Mutations in a minibinder against a Roseivirga VOC family protein

The target is a VOC family protein from Roseivirga, or possibly one domain of it.

Target sequence: MKRAFAHLSFNGNCRAAMHFYKNCFGGELNMQTLEDMPQRHAFPPKLSQLVVHATLRSEQLILMASDLLDEPLTTGNHMSILLECQKEGEMEAIFDKLKMGGQVTRPIQKTHWGAMIGGLTDQFGNQWMLHHPLRTLTL

Starting binder sequence: GPTTPEERAELLRENMRYHRELGVLKPLLEEYGDEDIRRQLYDLVQELYDYLQEQGVNVDKDELFAVYFN

In silico complex, binder last:
């Protein structure tokens, strides 16, 4: 098995969401809207910013995303994306950005096995957990 | 070209479906460089081009391919 990737669906706000995630994670955002397509003139101009696909590539993750068309978006708490952060400072920096406009569901805390973990729902309704292993070797 | 509201709506739905599928394949090609993924991407862009031509939507074939093969 090579890899699993996260693909997130939005209901017209994918452009805003992917810019938000780029601000949180850094990396390279590649985004194609209807305006970017050679067939763009076949569609109403009000749809020009509809995201047909987007990819954010960062050191932490690869996110794929698109806007839904003619489908309801339903969000919930049944899934979350777990980010494994290499450094505590990195985890705290990302957590602080990602929580903006959202809700902290688990404040950053040390676990019984010596890791740091935290959880949140972001402003778009997506669930995140961040984890940083603290290597306290207790043999 | 599409002449009814229903035909225009169908064009938009199919266009979004094609680009959503293409948007999955493109980053996978970039990640893995797999020739099977490249072939699938090429075939899907060609299929989209053929669909657009059947619907009377004129696009430059090279411009369409450049969206995914730049």
């Amino acid at each position: 098995m090579k890899r699993a990737f996260a693909h997130l669906s939005f209901n017209g706000n994918c452009r805003a969401a992917m810019h938000f995630y780029k601000n949180c994670f850094g990396g390279e955002l590649n985004m194609q809207t209807l305006e970017d397509m050679p067939q763009r003139h076949a569609f109403p101009p009000k749809l020009s910013q509809l995201v047909v696909h987007a990819t954010l590539r960062s050191e932490q993750l690869i996110l794929m995303a698109s806007d839904l068309l003619d489908e309801p978006l339903t969000t919930g708490n049944h899934m979350s994306i777990l980010l494994e952060c290499q450094k505590e400072g990195e985890m705290e920096a990302i957590f602080d950005k990602l929580k903006m406009g959202g809700q902290v569901t688990r404040p950053i805390q040390k676990t019984h096995w010596g890791a740091m973990i935290g959880g949140l729902t972001d402003q778009f309704g997506n669930q995140w957990m961040l984890h940083h292993p603290l290597r306290t070797l207790t043999l | 070209g599409p002449t009814t509201p229903e035909e225009r709506a169908e064009l938009l739905r199919e266009n979004m479906r094609y680009h959503r599928e293409l948007g999955v394949l493109k980053p996978l090609l970039e990640e893995y460089g797999d020739e099977d993924i490249r072939r699938q991407l090429y075939d899907l862009v060609q299929e989209l081009y053929d669909y657009l031509q059947e619907q009377g939507v004129n696009v430059d074939k090279d411009e369409l391919f450049a969206v995914y093969f730049n």

All structures and binding effects described here are predicted by computation, and none has been measured.

1. The first variant makes the mutation E30D in the starting design, which serves as the parent. Binder E30, in helix 1, forms a salt bridge with R57 on a target strand. The mutation is predicted to be harmless, but it brings no gain and is not kept. D30 retains the charge but is one methylene shorter and only grazes R57, which suggests that this salt bridge contributes little.

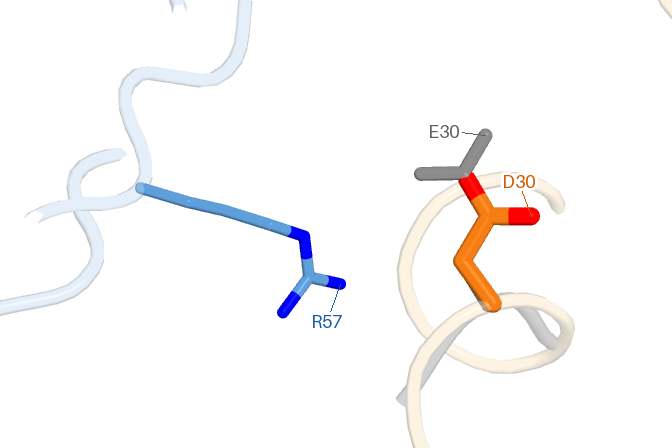
E30D beside target R57, with the old side chain in gray, the new one in orange and the target residue in blue. Here and below, any dashes link polar atoms that lie close in one sampled model; the description keeps to bonds found in a majority of the models.

2. P27F replaces a helix 1 proline that lies against target T55 and M64 and whose backbone forms a hydrogen bond with target R57. The result is a large predicted gain, and this variant becomes the parent. F27 gives up the hydrogen bond but spreads across target F5, T55, R57, I62 and M64. The phenyl ring probably covers this largely nonpolar patch better than the small proline ring, and removing a proline may also ease the helix. Elsewhere, binder R20 comes against target H7, while binder L28 leaves target F5 and the salt bridge from binder R13 to target D70 becomes a simple contact.

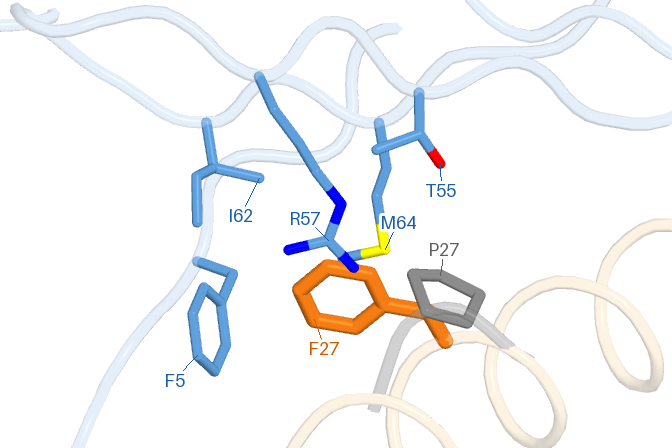
P27F with target F5, T55, R57, I62 and M64.

3. G23F puts an aromatic ring one turn earlier in helix 1, where the glycine backbone forms a hydrogen bond with target H53. This variant is predicted to bind more weakly, and the parent stands. F23 rests against H53, but the hydrogen bond is gone, as are the contacts of binder L12 with target L47 and binder R20 with target H7. Glycine probably lets the helix approach the target strand closely, whereas a bulky ring holds it away.

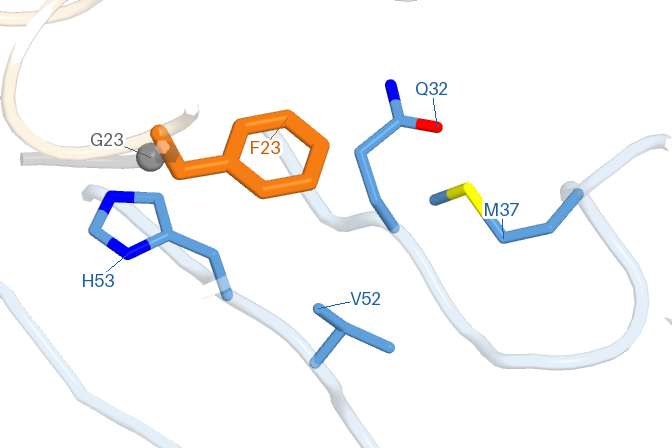
G23F with target Q32, M37, V52 and H53.

4. E63D shortens a helix 3 glutamate that touches P38 in a target loop. The predicted effect is neutral, so the glutamate stays. D63 meets the same proline, and the contact apparently does not need the full length of the side chain.

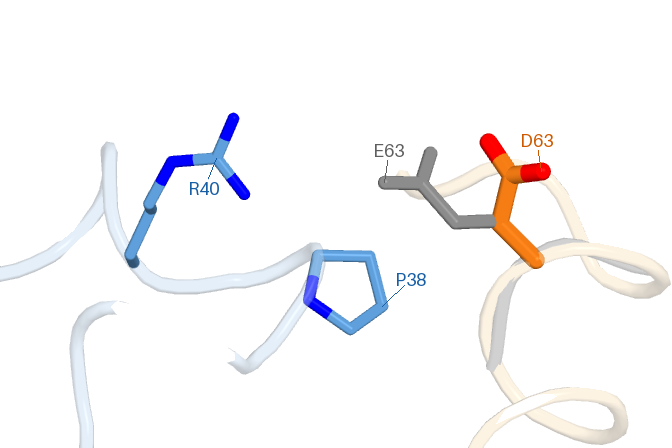
E63D with target P38 and R40.

5. N15R changes a helix 1 asparagine that lies against target Q39 and F43 and forms a hydrogen bond with Q39. By the model, the variant is less likely to bind, and it is set aside. R15 still touches F43 but trades Q39 for a hydrogen bond to the backbone of target P38. Some contacts appear elsewhere, including a salt bridge from binder R13 to target D70, but binder L11 and L12 lose target F43 and L47, respectively. The long, charged side chain may disturb this nonpolar cluster more than the new bonds can repay.

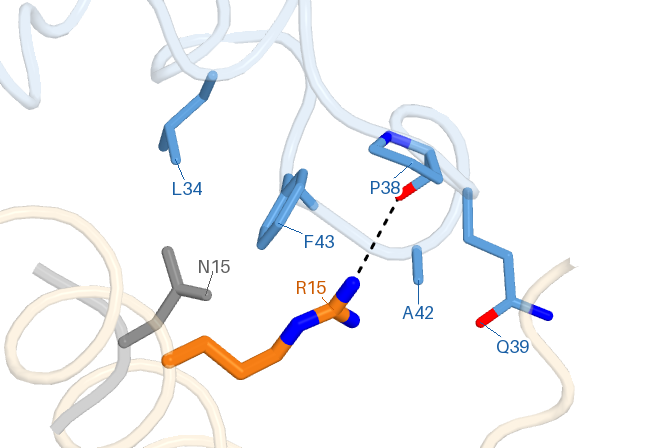
N15R with target L34, P38, Q39, A42 and F43.

6. N58E adds a negative charge to the loop between binder helices 2 and 3, where the asparagine makes a backbone hydrogen bond to target H41. Predicted binding is essentially unchanged, and the parent is retained. E58 makes the same bond. Because it comes from the main chain, the identity of the side chain probably matters little.

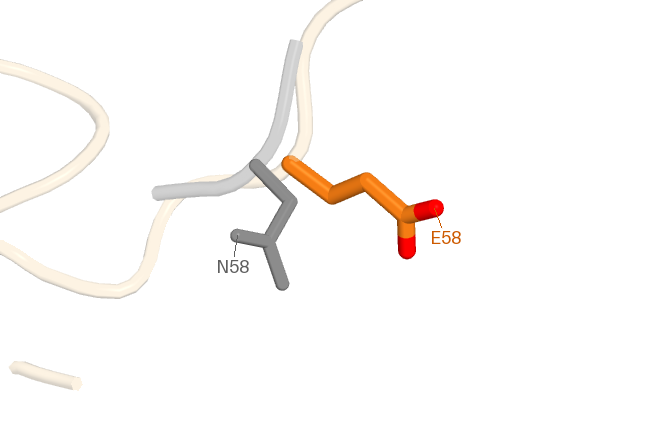
N58E, with no target residue close enough to be drawn.

7. R20V substitutes a short, branched residue for a helix 1 arginine that reaches H7 and S66 on the target strands. The mutation gives a predicted loss and is not carried forward. V20 makes only glancing contact with target V52 and S66, and a regained salt bridge between binder R13 and target D70 does not compensate. Valine is probably too short to span the gap to these polar residues, and its branching near the backbone is also less favorable in a helix.

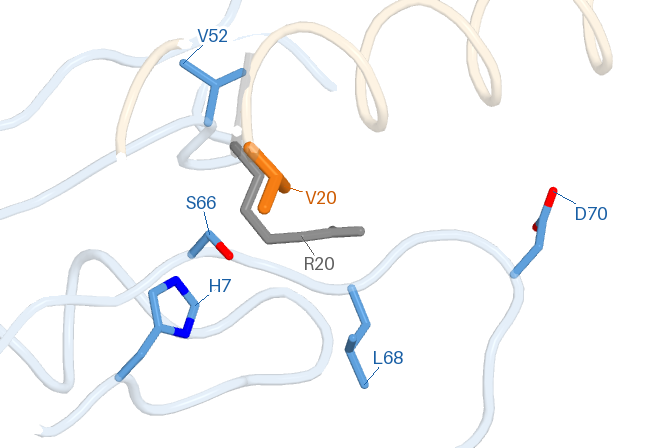
R20V with target H7, V52, S66, L68 and D70.

8. L22A trims a helix 1 leucine that has no consistent contact with the target. The model predicts neither gain nor loss, and the leucine remains. A22 likewise stays clear of the target. Alanine suits a helix well, and the extra bulk of leucine seems unnecessary for the modelled complex.

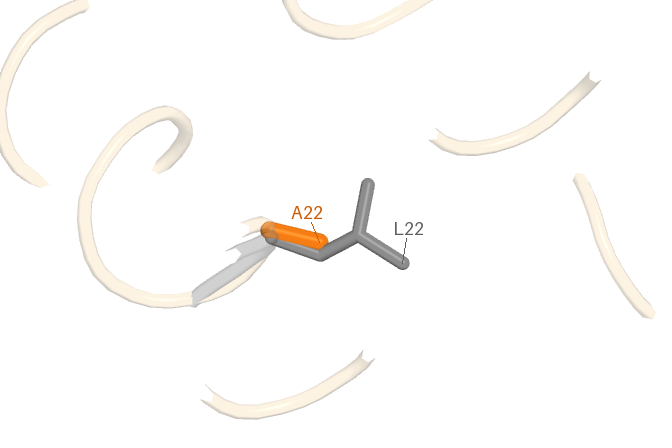
L22A, with no target residue near enough to show.

9. N15T returns to the binder asparagine that touches target Q39 and F43 and hydrogen-bonds to Q39. The mutation is predicted to be harmless, though it does not displace the parent. T15 stays against both residues without the hydrogen bond, and binder H19 gains further contact with Q39, while binder R20 loses target H7. Threonine and arginine both give up the bond to Q39, so the predicted loss with arginine more likely reflects its size or charge.

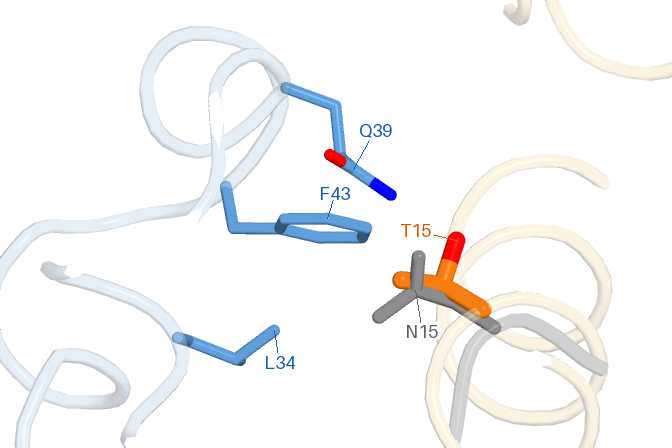
N15T with target L34, Q39 and F43.

10. F27Y adds a hydroxyl group to the binder ring that covers target F5, T55, R57, I62 and M64. The predicted effect is negative, and phenylalanine is kept. Y27 touches the same residues. Elsewhere, binder Y32 gains a hydrogen bond to target R3, and the backbone of binder V67 loses one to target Q32. The contacts alone do not explain the result. One possibility is that the hydroxyl sheds water on entering this patch and finds no partner there.

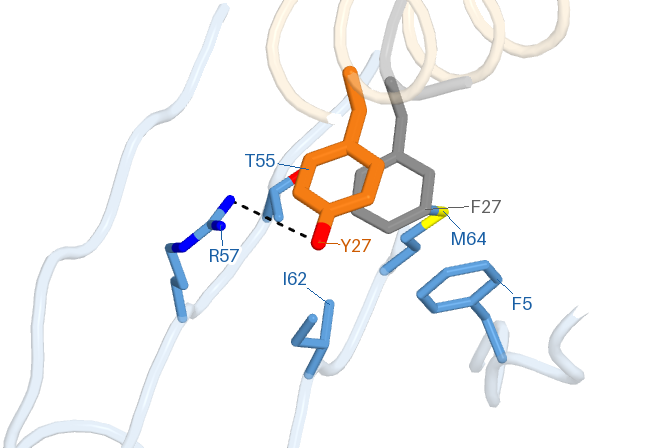
F27Y with target F5, T55, R57, I62 and M64.

11. E63S removes the charge and much of the length of the helix 3 glutamate beside target P38. The variant is predicted to bind about as well as the parent and is not adopted. S63 still meets P38. With glutamate, aspartate and serine all faring alike, this position appears to need neither charge nor reach. The backbone bond from binder V67 to target Q32 disappears here too, making it an unlikely cause of the loss with F27Y.

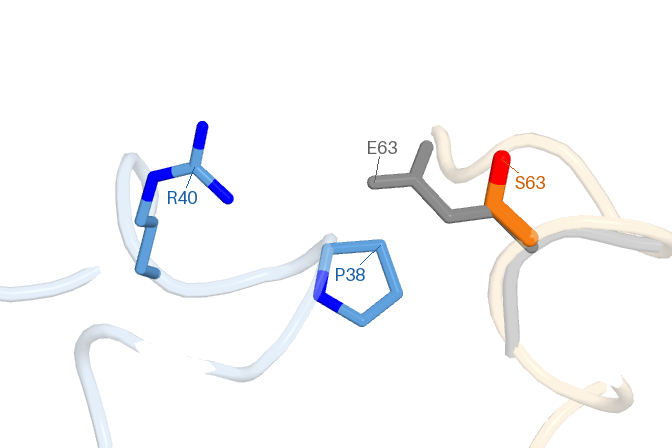
E63S with target P38 and R40.

12. V57F enlarges a valine in the binder loop that rests against A42 on a target helix. This mutation is predicted to be harmful, so the valine stays. F57 touches the same alanine and gains no other partner, which leaves no clear explanation in the contacts. The ring may fit poorly where a compact side chain suffices, or it may leave much of its nonpolar surface exposed.

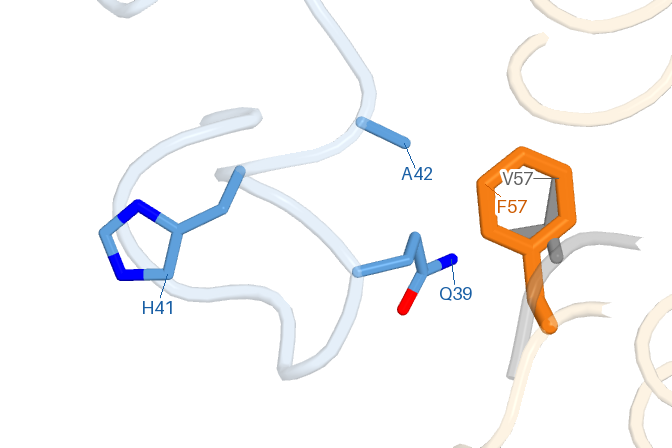
V57F with target Q39, H41 and A42.

13. Y32Q replaces a tyrosine near the end of helix 1 that, in the parent, touches target M1. The prediction shows no real change, and the parent is kept. Q32 has no lasting contact with the target, while binder R13 picks up target L69. The contact with the tip of the target chain seems dispensable, perhaps because chain ends are often mobile.

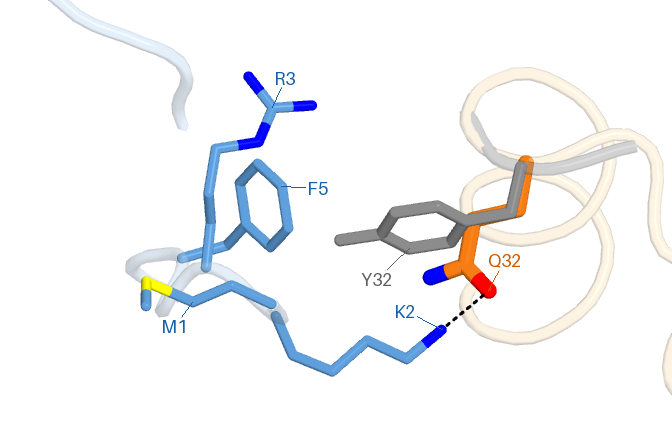
Y32Q with target M1, K2, R3 and F5.

14. Y68F removes the hydroxyl from a helix 3 tyrosine that only brushes target Q32 in the parent. By the model, the variant is about as likely to bind as before, and the tyrosine remains. F68 has the same marginal contact with Q32. In this parent the hydroxyl has no steady partner on the target, so its removal presumably costs little.

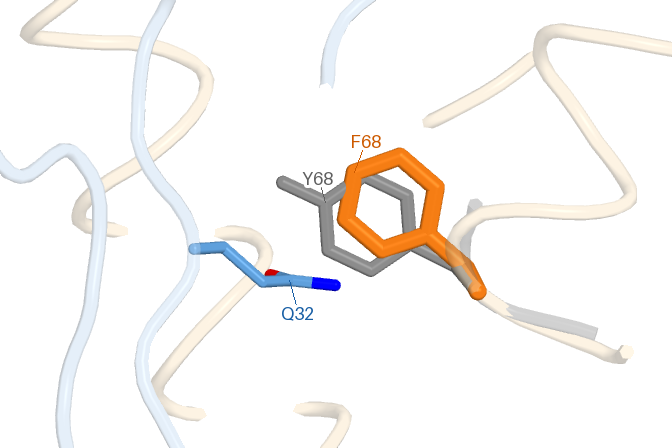
Y68F with target Q32.

15. H19G removes the whole side chain of a helix 1 histidine that lies against target M37 and V52 and forms a hydrogen bond with target Q39. The variant is predicted to bind more tightly and becomes the parent, carrying P27F with it. G19 makes only faint contact with target V52 and H53, but the contacts of helix 3 change. Binder V67 moves from target M37 to P38 and loses its backbone bond to target Q32, while binder Y68 gains a hydrogen bond to Q32. The local contacts do not account for the gain, and glycine usually destabilizes a helix. A plausible inference is that histidine crowds the interface and that its removal lets the surfaces settle together.

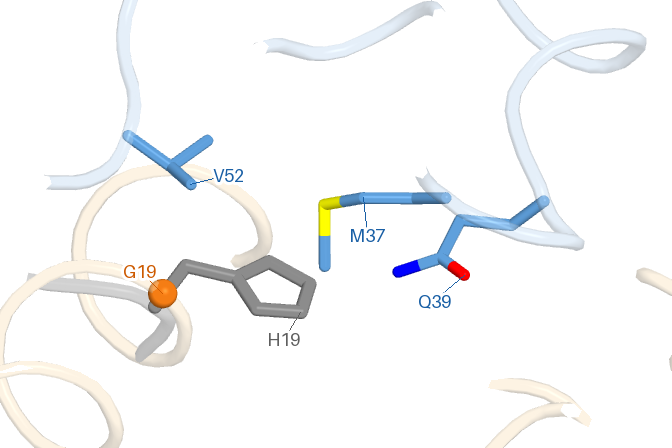
H19G with target M37, Q39 and V52.

16. N58E is now made in the parent containing G19, where the loop asparagine again forms a backbone hydrogen bond with target H41. The predicted effect is neutral, and the mutation is not kept. This time E58 has no persistent contact with the target, which suggests that even the backbone bond adds little.

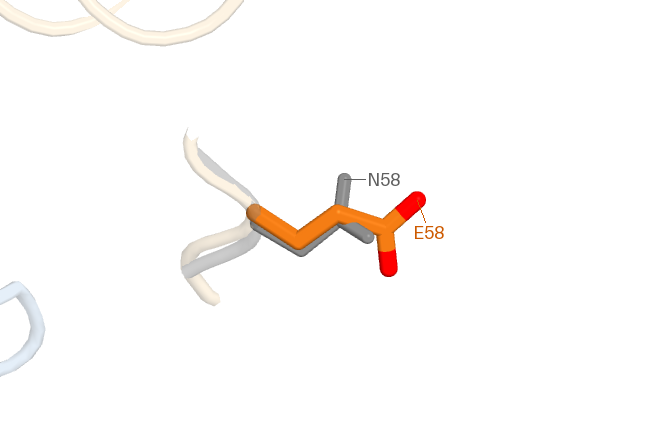
N58E in the parent containing G19, with no target residue close enough to be drawn.

The best design overall is variant 15, which carries P27F and H19G. By the model it is far more likely to bind than the starting design, and its interface is predicted with confidence.

Final binder sequence: GPTTPEERAELLRENMRYGRELGVLKFLLEEYGDEDIRRQLYDLVQELYDYLQEQGVNVDKDELFAVYFN

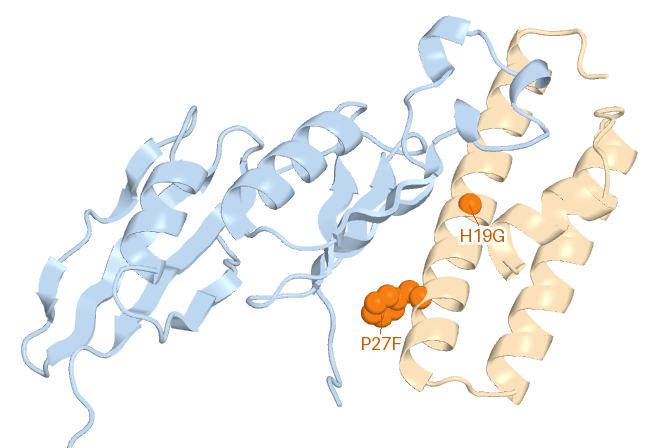
The final complex, with the target in pale blue, the binder in pale orange and the changes from the start, P27F and H19G, marked by orange spheres.

The predictions favor a binder whose first helix carries most of the interface. The clearest preference is for phenylalanine at binder position 27, over target F5, T55, R57, I62 and M64, where proline and tyrosine both fare worse. Binder position 20 favors the long arginine, which reaches toward target H7, over valine. Positions 19 and 23, a turn apart and near target V52 and H53, seem to need clearance: glycine is favored over histidine at the first and over phenylalanine at the second. Binder position 15 suits a compact polar residue, asparagine or threonine, beside target Q39 and F43. Binder L11, L12 and M16 together meet a nonpolar surface formed by target L34, F43, L47, V52 and L69, although no variant tests them.

Near target P38 and A42, the predictions favor valine over phenylalanine at binder position 57 and accept glutamate, aspartate or serine at 63. Binder positions 22, 30, 32, 58 and 68 tolerate the mutations tried, though Y68 is tested only before it gains its hydrogen bond to target Q32. The changes to avoid, by the model, are bulky rings at binder positions 19, 23 and 57, arginine at 15, a short branched residue at 20 and a hydroxyl on the ring at 27.